Scientist: A phenylalanine sits in a loop just past an acidic helical stretch of our target, a Streptomyces protein of the nuclear transport factor 2 family. The binder is a nanobody, numbered sequentially rather than by an antibody scheme.

Target: MLLSGTALGFPSESKTAGVGVVPAATGAPSAPSPSPDTEGAAQTPEEQRNSAAVREAFQRWEGGGSFYDILTDDAVWTITGSSPIAGTYTSRQQFLDEAIEPLSERLSVFVKPTVRGLWVDGDTVFAQWDGHGVAKDGQPYDNTYSWILHMKDGRVTSAVAFFESSVVTDLWERVPGSN

Starting nanobody: EVQLQASGGGLVQAGGSLRLSCAASGRTGSIYAMAWFRQAPGKEREFVTAISWSGRSTSYTDSVKGRFTISRDNAKNTVYLEMNSLKPEDTAVYYCATKDSFGPLDDSLLDEANYWGQGTQVTVSS

Colleague: All structures and binding effects here are computed estimates that only experiments could confirm. The starting design, our first template, has no reliably predicted pose.

Scientist: Then nanobody Arg56, in CDR2, has no known partners yet. How would Arg56Ser change the interaction?

Colleague: It is predicted to weaken it. The pose remains uncertain, so contacts can't say why.

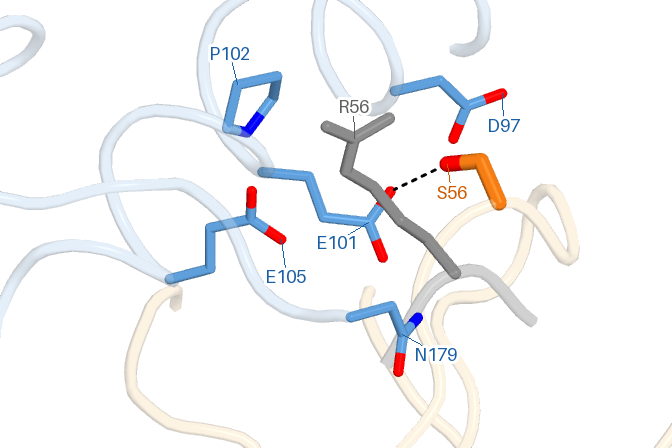
Arg56Ser near target Asp97 and Glu101, with the old side chain gray, the new one orange and target residues blue. Dashes in these pictures mark polar contacts in a single prediction; some don't hold up in repeat predictions, and the text doesn't count them.

Scientist: Is Ser52Tyr, at another unplaced CDR2 residue, predicted to bind better or worse than the template?

Colleague: Worse, by prediction, again without a dependable pose to explain it.

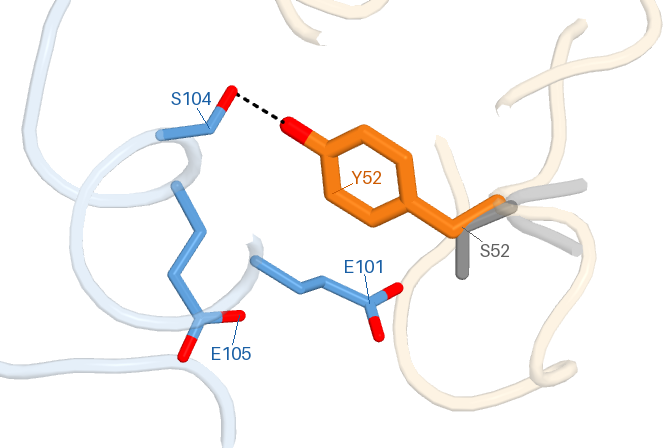
Ser52Tyr with target Glu101, Ser104 and Glu105.

Scientist: Gly29 in CDR1 has no assignable contacts either. Does Gly29Asp damage the interface?

Colleague: No, it is predicted to benefit binding, and this mutant becomes the template. A credible pose emerges, with Asp29 grazing target Arg92. Opposite charges may help, though the contact is faint.

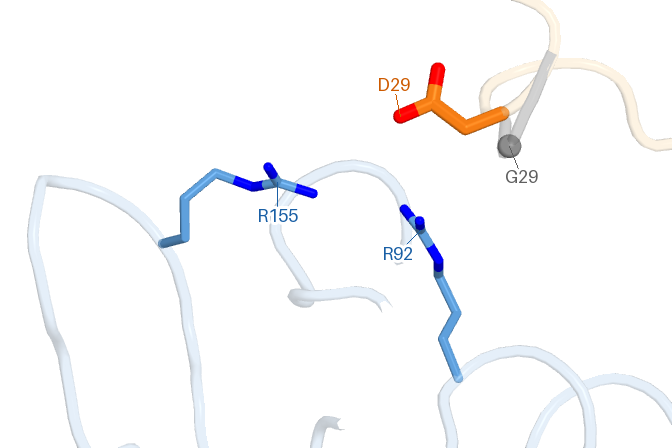
Gly29Asp with target Arg92 and Arg155.

Scientist: Tyr32 in CDR1 hydrogen-bonds to target Ser66 and Asp69 and rests against Ser66 and Leu96. Would Tyr32Phe be expected to raise or lower binding?

Colleague: Lower it, most likely. The pose becomes uncertain. Only the hydroxyl is removed, so its hydrogen bonds probably help position the loop.

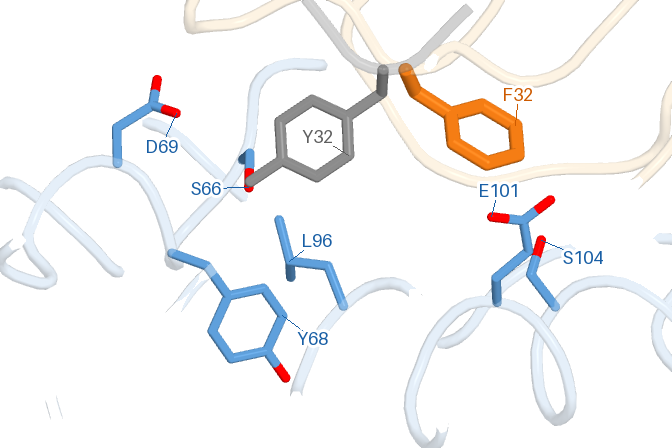
Tyr32Phe with target Ser66, Asp69 and Leu96.

Scientist: Asp100 in CDR3 just brushes target Gly65 and Ser66. What would Asp100Asn do?

Colleague: It is predicted to strengthen binding, and it joins Gly29Asp in the template. Asn100 makes the same light contacts, so they don't explain the gain. Shedding a negative charge may suit this acidic site.

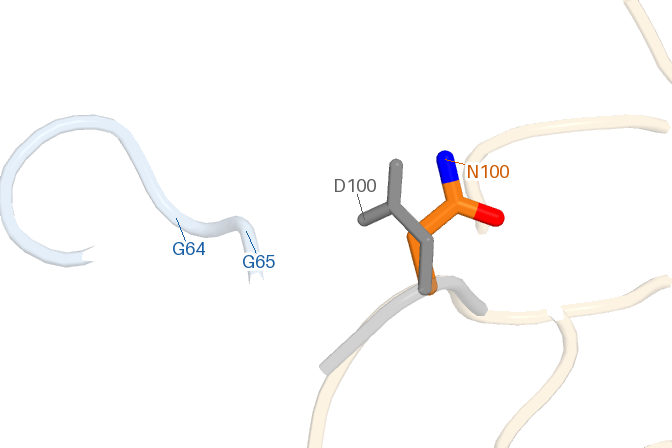
Asp100Asn with target Gly64 and Gly65.

Scientist: Phe102 in CDR3 nestles among target Leu96, Ile100, Glu101, Ser104 and Phe110. Is Phe102Ile better or worse?

Colleague: Far worse, in the model. Ile102 reaches only Tyr68, Ile100 and Phe110. Nanobody Ser101 and Gly103 gain contacts, but Tyr32 loses its hydrogen bonds to target Ser66 and Asp69. A smaller aliphatic side chain probably cannot fill this hollow as the flat ring does.

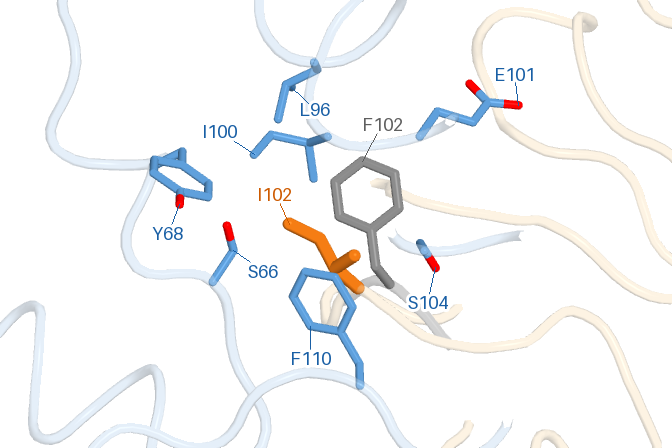
Phe102Ile with target Tyr68, Leu96, Ile100 and Phe110.

Scientist: In this template, Tyr32 hydrogen-bonds to target Arg92 as well as Ser66 and Asp69. Does Tyr32Arg hurt?

Colleague: Yes, binding is expected to suffer. Arg32 keeps only the Leu96 contact. Nanobody Asp29 gains a salt bridge to Arg92 but nears the like-charged Asp73, and Ser57 loses its bond to target Glu101. Arginine apparently cannot reproduce tyrosine's bonding geometry.

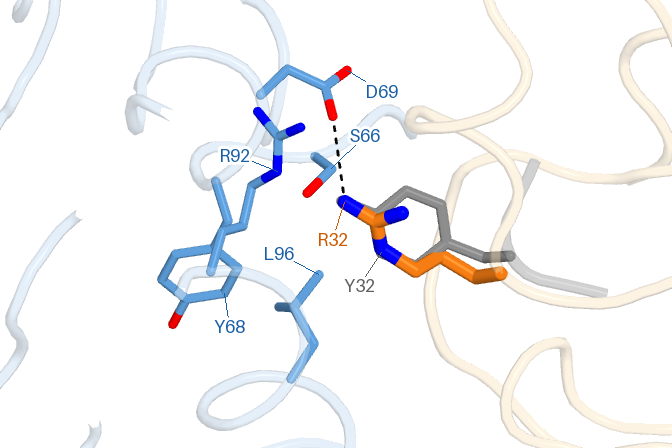
Tyr32Arg with target Ser66, Asp69, Arg92 and Leu96.

Scientist: Back at Phe102, in its hollow by target Ile100 and Phe110, is Phe102Leu predicted to raise or lower binding?

Colleague: Lower it sharply, most likely, and no trustworthy pose remains. With isoleucine, this suggests that hydrophobicity without the ring's size and shape is insufficient.

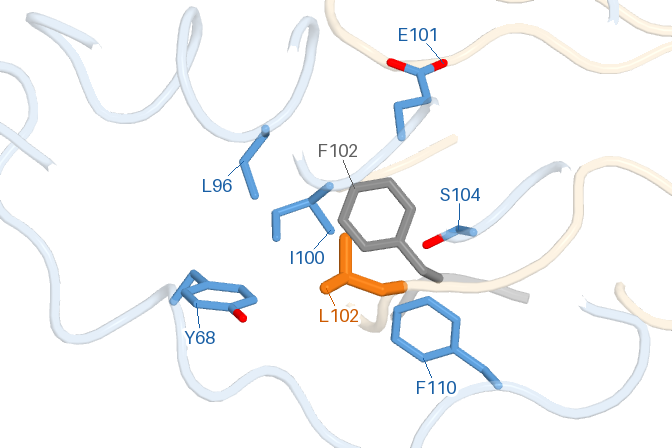
Phe102Leu with target Leu96, Ile100 and Phe110.

Scientist: Ser101 in CDR3 hydrogen-bonds to the backbone of target Gly64 and lies against Gly65. How would Ser101Thr change things?

Colleague: It is expected to weaken binding greatly. Thr101 still touches Gly65 but loses the hydrogen bond, Tyr32 loses its bond to Asp69, and Asp29 approaches Asp73. The extra methyl may be too bulky so close to the target's backbone.

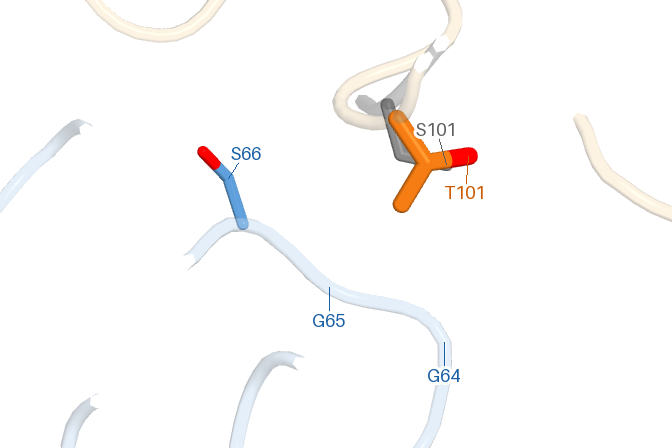
Ser101Thr with target Gly64, Gly65 and Ser66.

Scientist: Trp53 in CDR2 makes no lasting contact. Would Trp53Arg be expected to bind better or worse?

Colleague: Better, by prediction, so the template gains it. Arg53 leans on target Leu96, although near the like-charged Arg92. Asp29 forms a salt bridge with Arg92, while nanobody Ser52 and Ser54 gain contacts with Glu101 and Ser57 loses its bond there. Replacing the bulky ring may let CDR2 settle against the helix.

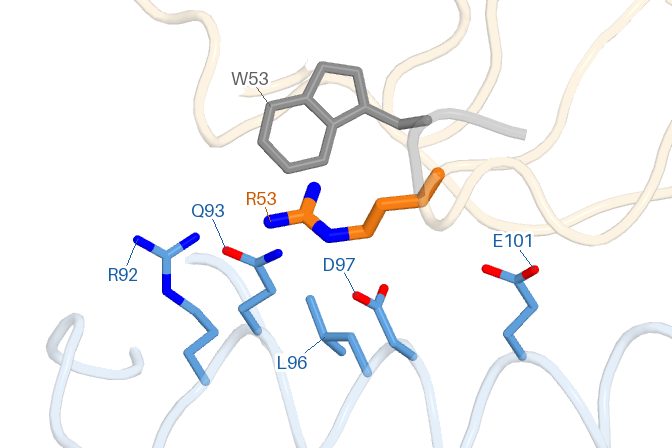
Trp53Arg with target Arg92, Leu96, Asp97 and Glu101.

Scientist: Arg56 now forms a salt bridge with target Glu101 and a hydrogen bond to the Asp97 backbone. Does Arg56Phe damage the interface?

Colleague: Yes, predicted binding suffers badly, and the pose is no longer clear. Neither phenylalanine nor serine offers a long, positive side chain, which this acidic patch seems to favor.

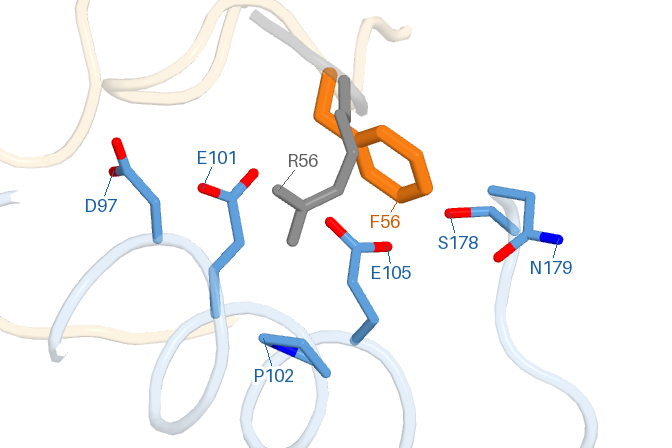
Arg56Phe with target Asp97, Glu101 and Glu105.

Scientist: Thr58 in CDR2 has no persistent partner on the target. Would Thr58Ile be expected to raise or lower binding?

Colleague: Lower it considerably, most likely. Ile58 has no partner either, but Tyr32 loses Ser66 and Asp69 and touches Glu101 instead. The effect looks indirect, perhaps through loop shape.

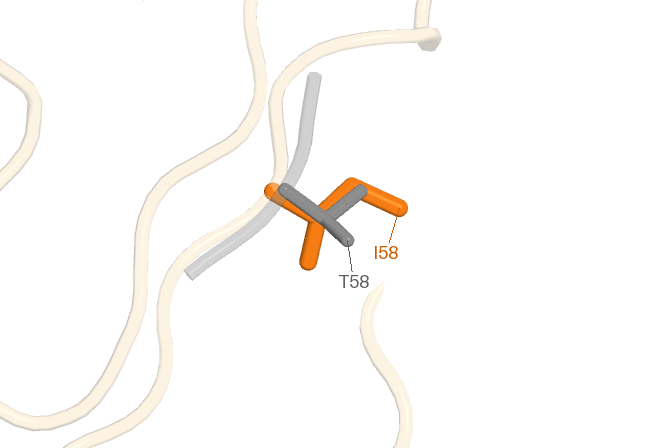
Thr58Ile, with no target residue close enough to draw.

Scientist: Leu110 in CDR3 also lacks a regular target contact. How would Leu110Val change the interaction?

Colleague: It likely wouldn't change it, and the template keeps leucine. Val110 also stays clear of the target, which may explain the tolerance.

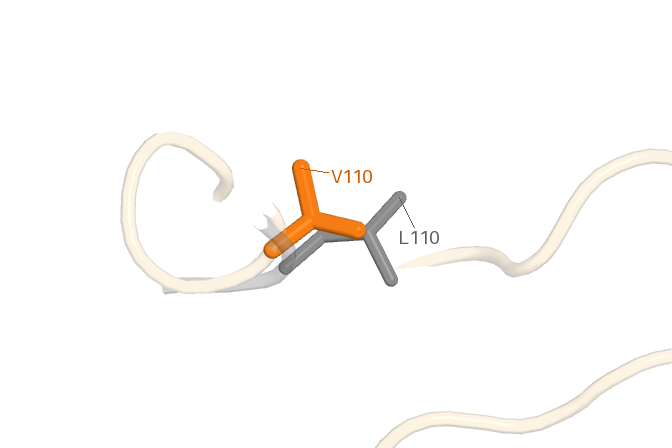
Leu110Val, with no target residue near enough to show.

Scientist: Gly103 in CDR3 lightly touches target Ser104. Is Gly103Val better or worse?

Colleague: Much worse, as modelled. Val103 only skims target Phe110. Nanobody Lys99 and Ser101 gain contacts, but Tyr32 loses its Asp69 bond and Ser57 no longer rests on Glu105. Glycine may permit a backbone shape that seats the neighboring Phe102.

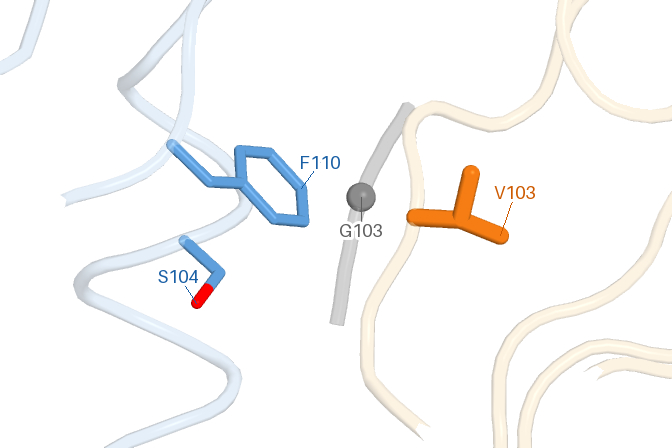
Gly103Val with target Ser104 and Phe110.

Scientist: Tyr32 still bonds to target Ser66 and Asp69 and touches Leu96. Does Tyr32Ser harm the interface?

Colleague: Yes, binding is predicted to suffer. Ser32 holds no contact, and although nanobody Ser30 picks up Asp69, Ser101 slips from Gly65 to Gly64. All three replacements suggest this position needs a hydroxyl held out on a ring.

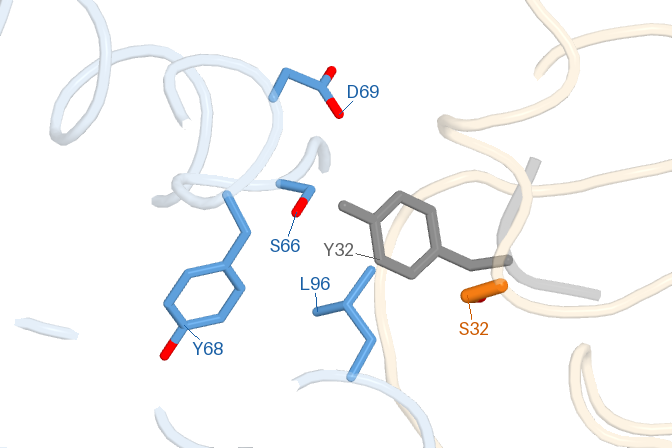
Tyr32Ser with target Ser66, Asp69 and Leu96.

Scientist: Which design comes out best overall?

Colleague: Gly29Asp+Trp53Arg+Asp100Asn, predicted to bind far better than the start, with a confidently modelled interface.

Its sequence: EVQLQASGGGLVQAGGSLRLSCAASGRTDSIYAMAWFRQAPGKEREFVTAISRSGRSTSYTDSVKGRFTISRDNAKNTVYLEMNSLKPEDTAVYYCATKNSFGPLDDSLLDEANYWGQGTQVTVSS

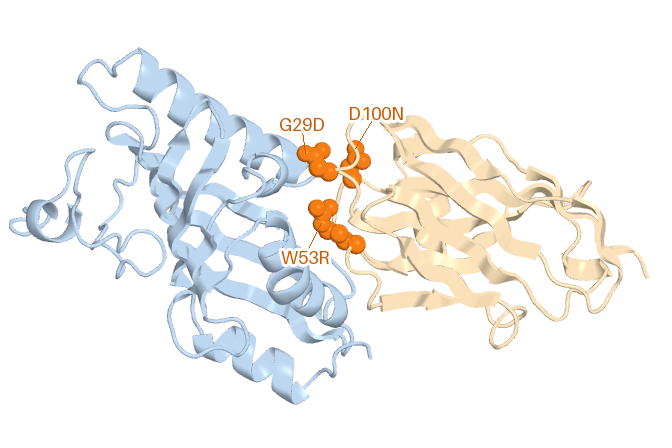
The final complex, with the target pale blue, the nanobody pale orange and side chains that differ from the start as orange spheres.

Scientist: What does this target want from a binder?

Colleague: The predictions favor an aromatic ring at nanobody position 102, against target Leu96, Ile100 and Phe110, flanked by small Ser101 and Gly103. They favor tyrosine at 32, bridging target Ser66, Asp69 and Leu96, and neutral asparagine over aspartate at 100.

Along the helix, they favor nanobody Asp29 pairing with target Arg92, Arg53 lying on Leu96, and Arg56 pairing with Glu101. The small serines at 52, 54 and 57 add hydrogen bonds to Glu101 and Glu105.

They disfavor aliphatic replacements at 102, extra bulk at 52, 101 or 103, and losing Tyr32 or Arg56. They also caution against assuming that a residue without contacts is free to change: position 110 tolerates valine, but isoleucine at 58 is predicted to cost a great deal.